User: The target is the HTH TFE/IIEalpha-type domain of transcription factor E from Methanococcoides burtonii.

Target sequence: NDPVVRGYLLQLIGEEGIEMIENMPEGEVTDEQIAEASGVMLNIVRRTLFIMNENNLAVCRRERDSSSGWLTYLWQLDLSDIE

Starting nanobody, numbered sequentially along the chain: QVQLVESGGGLVQAGGSLRLSCAASGLTLSLYLMAWFRRAPGKEREFVAAIEWSDGSTYYADSVKGRFTISRDHAKNTVSLQMNSLRPEDTAVYYCAALLLGFTANVLDPDDYEYWGQGTRVTVSA

Modelled complex:
Amino acid sequence: NDPVVRGYLLQLIGEEGIEMIENMPEGEVTDEQIAEASGVMLNIVRRTLFIMNENNLAVCRRERDSSSGWLTYLWQLDLSDIE
Amino acid sequence: QVQLVESGGGLVQAGGSLRLSCAASGLTLSLYLMAWFRRAPGKEREFVAAIEWSDGSTYYADSVKGRFTISRDHAKNTVSLQMNSLRPEDTAVYYCAALLLGFTANVLDPDDYEYWGQGTRVTVSA
């Protein structure tokens, strides 16, 4: 909403990153759920989440099922520092 | 530029041992899970073993448990696969691969791996 915050985010994650954030589901979600909900391509979602995590704007929680080989990462935005 | 280069393949008799090595460059390895896959003639790529670079957690296919050991060397940026008690059915081209951690993925699924080496051939004779 804040033009300064939007400008910062635009420079950091681009227009598609903004699209991702604006359409991201509430709560903890997988990268695939984010891509489906936002319409942003999965590779862009992943790059955006990585960038945001490096800047403390997103966090994830890991679930590991070693018997099946599945690694699940549940992502959530943390925009408190820039609001 | 990412490069994964395998070495150590060759011809060995059943019951023998080989050690494969994968040299990685151009990656921040702490962000990756490193794995070995193999492809036997006429078959699809099959998961063999993997190790998470950062914490050393390992994964093994049931067919190789107890015979193969995956390890990492932080100083050399290499991942190794010690293959003991080799059998003719272990004959395959072995590939090193890297999977970026942080996103939902199946360690066993080759389609989830971003980078691949060219492979090193292992032949186990009867």

Model: However plausible they seem, the structures and binding effects described here are predictions, not measurements.

User: What does Ser57→Asp do in the nanobody's CDR2?

Model: Ser57 hydrogen-bonds to target Arg64. The mutant ranks about level with the starting design, which remains the reference. Asp57 forms salt bridges with target Arg62 and Arg64, but some packing is lost elsewhere. That loss, or the cost of stripping water from the charges, may cancel the benefit.

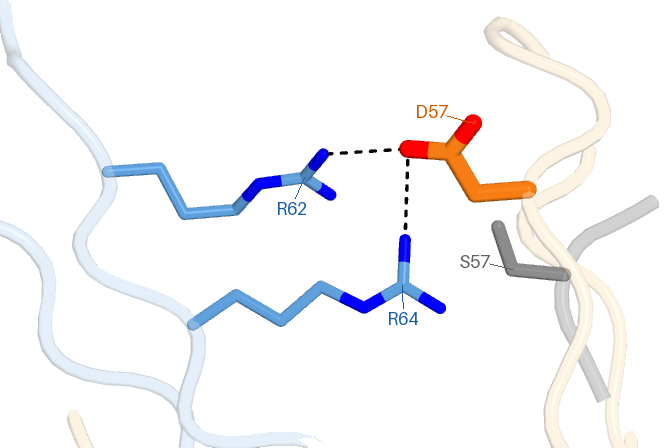
Ser57→Asp, with the old side chain in gray, the new one in orange, and target Arg62 and Arg64 in blue. These views use one predicted model apiece and draw its polar contacts as dashes; the text goes by what most predictions agree on, which may be fewer bonds.

User: What about Thr104→His in CDR3?

Model: Thr104 rests against target Trp70 and Thr72 and hydrogen-bonds to the Tyr73 backbone, while its own backbone bonds to Arg46. The substitution is predicted to be neutral and is not kept. Histidine meets target Glu32 and Trp70 and bonds to Thr72 and the Leu71 backbone, apparently an even trade.

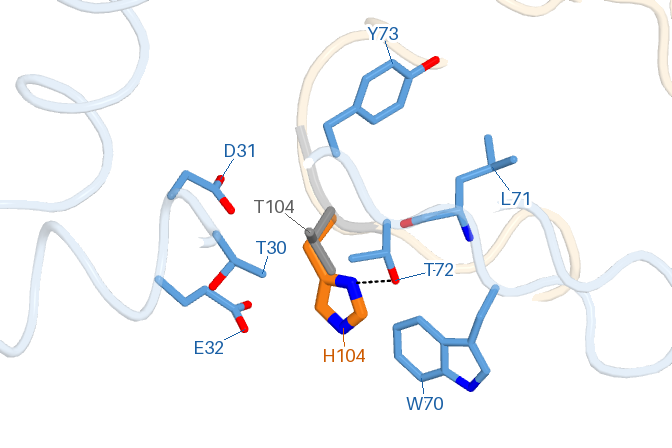
Thr104→His with target Glu32, Trp70, Leu71, Thr72 and Tyr73.

User: And its neighbor, Ala105→Trp?

Model: Ala105 shares a backbone-to-backbone hydrogen bond with target Leu71. This mutant scores far below the reference. It cannot be placed reliably on the target, so its contacts are unknown, but the closely paired backbones may leave no room for an indole ring.

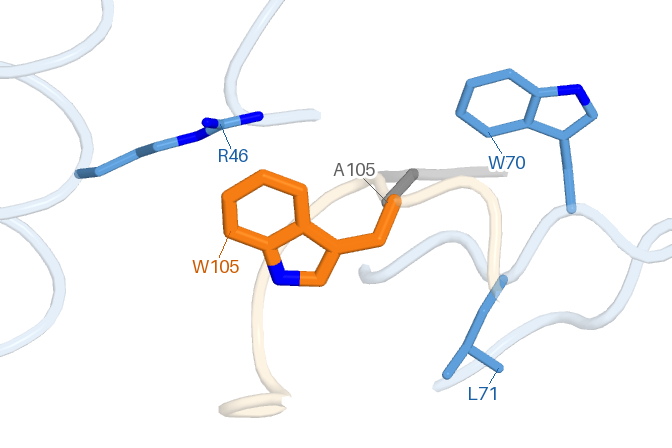
Ala105→Trp with target Arg46, Trp70 and Leu71.

User: How does Phe103→Trp fare?

Model: Phe103 lies against target Asp31, Arg46, Leu49 and Trp75. The ranking hardly moves, so the reference stands. Tryptophan touches the same residues, suggesting that this site accepts a larger ring without rewarding it.

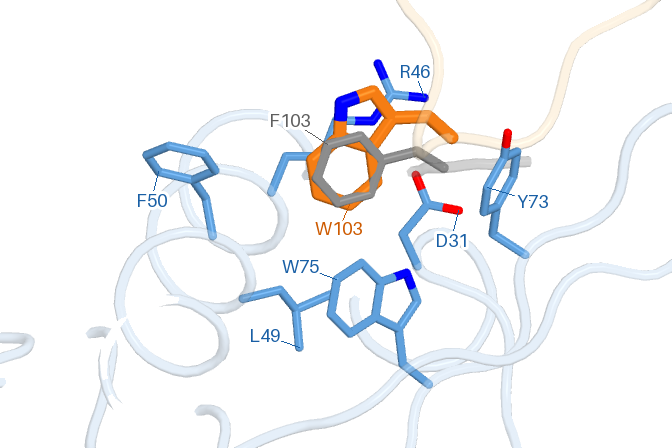
Phe103→Trp with target Asp31, Arg46, Leu49 and Trp75.

User: What happens with Thr58→His/Ala105→Ile?

Model: Thr58 in CDR2 has no lasting contact with the target, while Ala105 has its backbone bond to target Leu71. The pair ranks lower than the reference, and no dependable bound arrangement emerges. Crowding at position 105 is a possible cause, though this mutant cannot separate the substitutions.

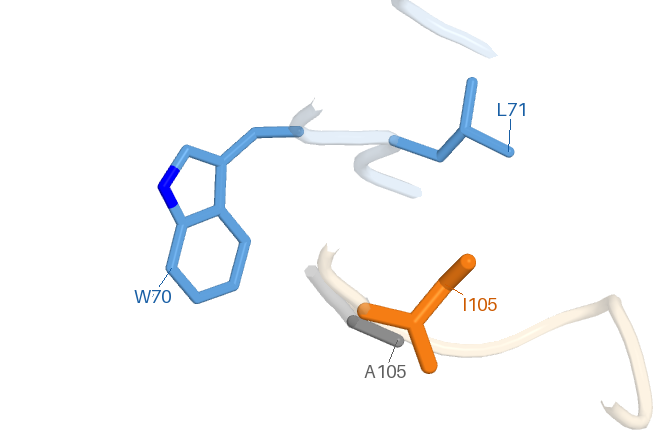
Ala105→Ile with target Trp70 and Leu71.

User: What does Leu101→Ala do?

Model: Leu101 in CDR3 only grazes target Leu71 and Tyr73. The substitution is predicted to be strongly deleterious, and the binding mode becomes uncertain. Such light contacts do not explain the drop; perhaps leucine supports the shape of the loop.

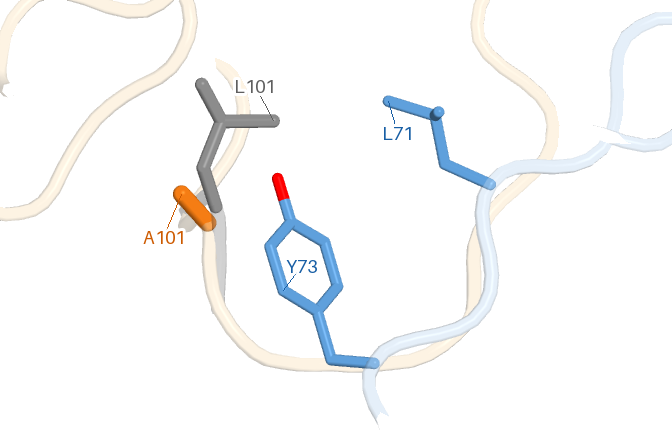
Leu101→Ala with target Leu71 and Tyr73.

User: And Gly102→Met?

Model: Gly102 hydrogen-bonds through its backbone to target Trp75. The mutant ranks far higher and becomes the reference. Methionine preserves that bond and lays its side chain against target Phe50 and Trp75. The gain probably comes from a flexible, nonpolar chain covering aromatic surface that glycine leaves bare.

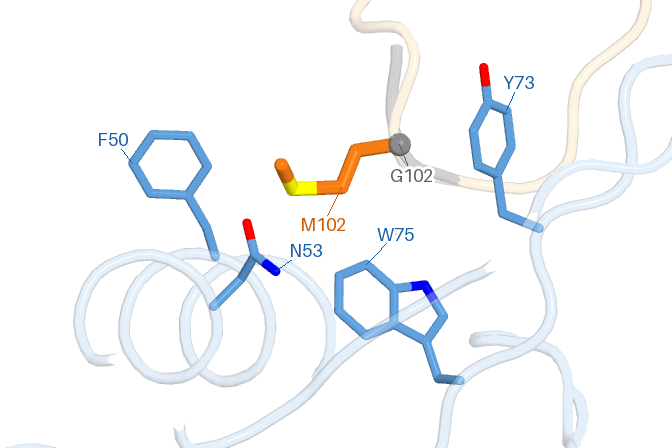
Gly102→Met with target Phe50, Asn53, Tyr73 and Trp75.

User: With Met102 in place, what about Phe103→Asn/Leu108→Phe?

Model: Phe103 contacts target Asp31, Arg46, Leu49 and Trp75, while Leu108 just brushes target Ser68 and Gly69. This mutant scores above the reference, and both substitutions are carried forward. Asn103 retains only the Arg46 contact, and Phe108 settles against Ser68 and Gly69. Binder Met102 also reaches target Asn53 but loses its backbone bond to Trp75. Closer packing at 108 or a polar residue beside the charged Arg46 could help, but neither substitution can be credited alone.

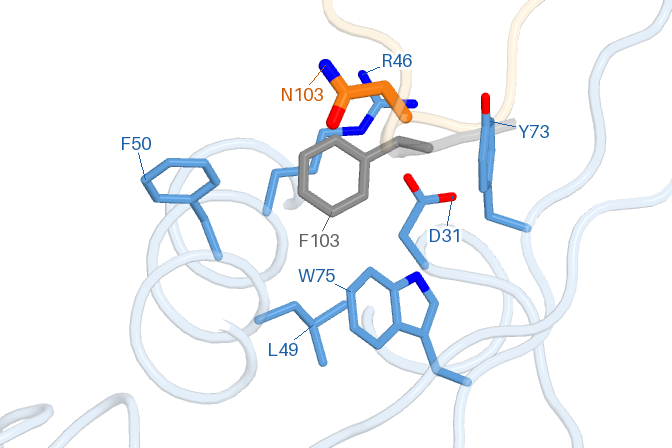
Phe103→Asn with target Asp31, Arg46, Leu49 and Trp75.

User: Back in CDR2, how does Glu52→Gln compare?

Model: Glu52 forms salt bridges with target Arg62 and Arg64. The mutant is expected to be a weaker binder, so glutamate stays. Glutamine manages only a hydrogen bond to Arg62, and binder Ser57 loses its bond to Arg64. Since the side chains are similar in shape, the negative charge is probably what matters.

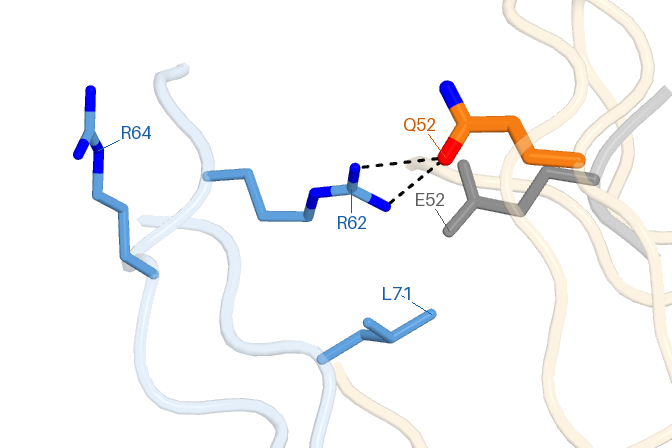
Glu52→Gln with target Arg62, Arg64 and Leu71.

User: What does Asn103→Asp do?

Model: Asn103 sits against target Arg46. This mutant scores about the same as the reference and is set aside. Aspartate gains a salt bridge with Arg46 but also lies near target Asp31, so attraction and repulsion may offset each other.

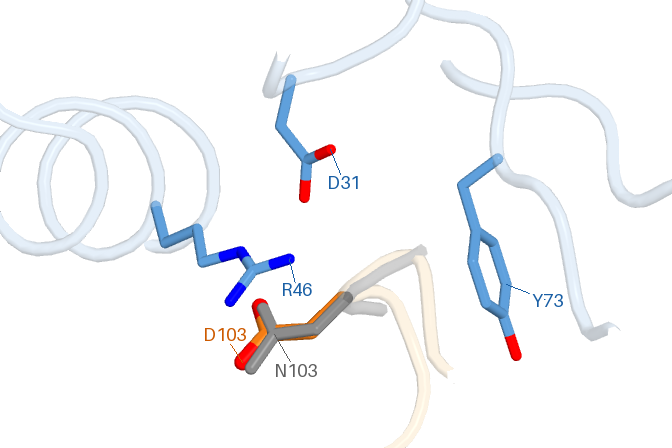
Asn103→Asp with target Asp31, Arg46 and Tyr73.

User: How about Met102→Val?

Model: Met102 spans target Phe50, Asn53 and Trp75. Valine ranks lower, so methionine is retained. The shorter, branched side chain touches target Tyr73 and Trp75 but misses Phe50 and Asn53, and binder Leu101 loses a backbone bond to Tyr73. This position seems to need reach as well as hydrophobicity.

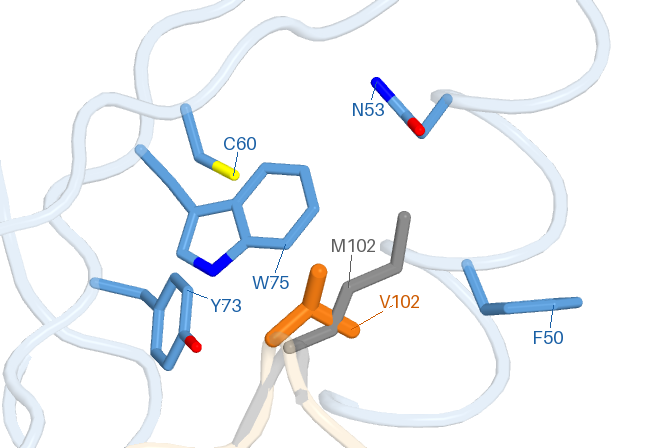
Met102→Val with target Phe50, Asn53, Tyr73 and Trp75.

User: What does Ala105→Ile do by itself?

Model: Ala105 still pairs with the backbone of target Leu71. The mutant ranks far lower than the reference, with no trustworthy placement on the target. Isoleucine is therefore deleterious in these predictions without any change at 58. As with tryptophan, added bulk probably keeps the backbones apart.

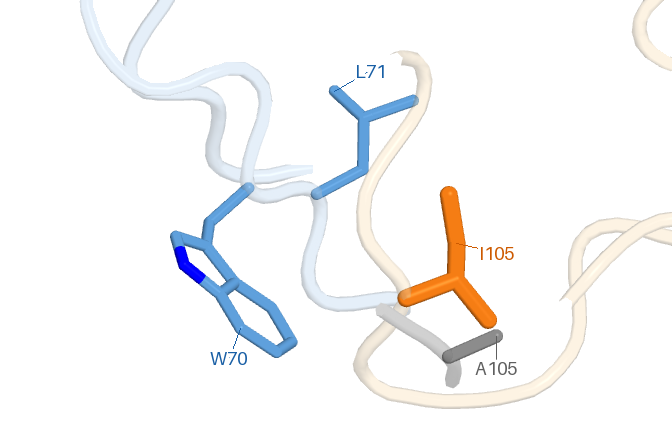
Ala105→Ile with target Trp70 and Leu71.

User: And Phe108→Arg?

Model: Phe108 leans on target Ser68 and Gly69. The predicted effect is neutral, and phenylalanine stays. Arginine only skims the target loop from Ser66 to Gly69, which suggests that aromatic packing here is dispensable.

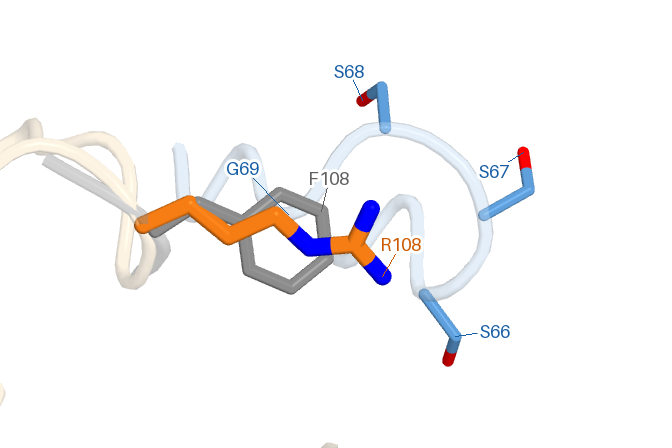
Phe108→Arg with target Ser66, Ser67, Ser68 and Gly69.

User: What about Leu100→Lys?

Model: Leu100 in CDR3 makes no persistent contact with the target. The substitution is predicted to be beneficial, and the mutant becomes the reference. Lysine has no steady partner on the target either, but binder Met102 now packs against target Tyr73 and takes over from Leu101 in making a backbone bond to it. Direct contacts do not explain the gain; a small shift in the loop might.

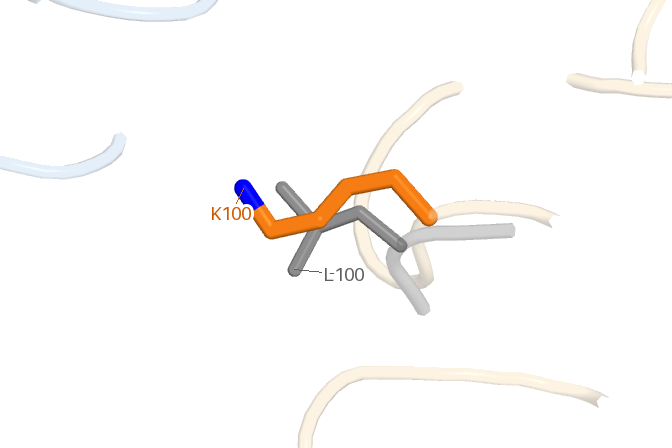
Leu100→Lys, with no target residue close enough to be drawn.

User: Which design is best overall?

Model: The one carrying Leu100→Lys/Gly102→Met/Phe103→Asn/Leu108→Phe. It ranks far higher than the starting nanobody, and its interface is predicted with confidence.

Its sequence: QVQLVESGGGLVQAGGSLRLSCAASGLTLSLYLMAWFRRAPGKEREFVAAIEWSDGSTYYADSVKGRFTISRDHAKNTVSLQMNSLRPEDTAVYYCAALKLMNTANVFDPDDYEYWGQGTRVTVSA

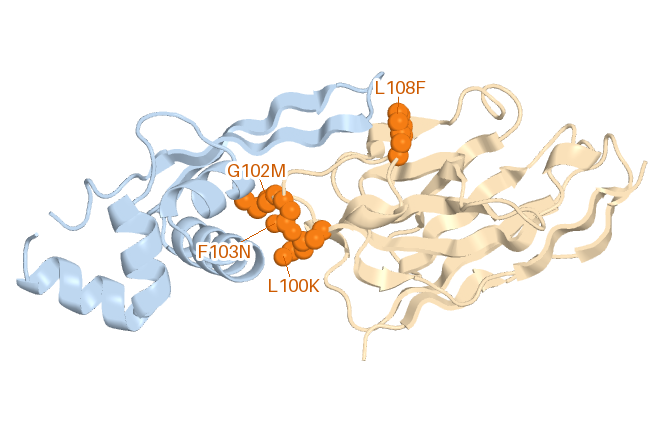
The whole final complex, with the target in pale blue, the binder in pale orange and the side chains that differ from the start as orange spheres.

User: What does this target want from a binder?

Model: The predictions favor a CDR3 that runs along the target strand from Gly69 to Tyr73, held by backbone bonds from binder Ala105 and Val107, with Thr104 and Asn106 against target Trp70. Binder position 102 does best with a long, flexible, nonpolar side chain on the aromatic patch around target Trp75, where methionine outranks both glycine and valine. In CDR2, they favor a negative charge at 52 facing target Arg62 and Arg64, supported by binder Asp55, Ser57 and Tyr59, though another acid at 57 adds nothing evident.

Binder positions 103 and 108 accept varied side chains, 104 tolerates histidine, and lysine is preferred to leucine at 100, apparently indirectly. The changes to avoid, by these predictions, are neutralizing Glu52, shortening Met102 and, above all, trimming Leu101 to alanine or putting a bulky residue in place of Ala105.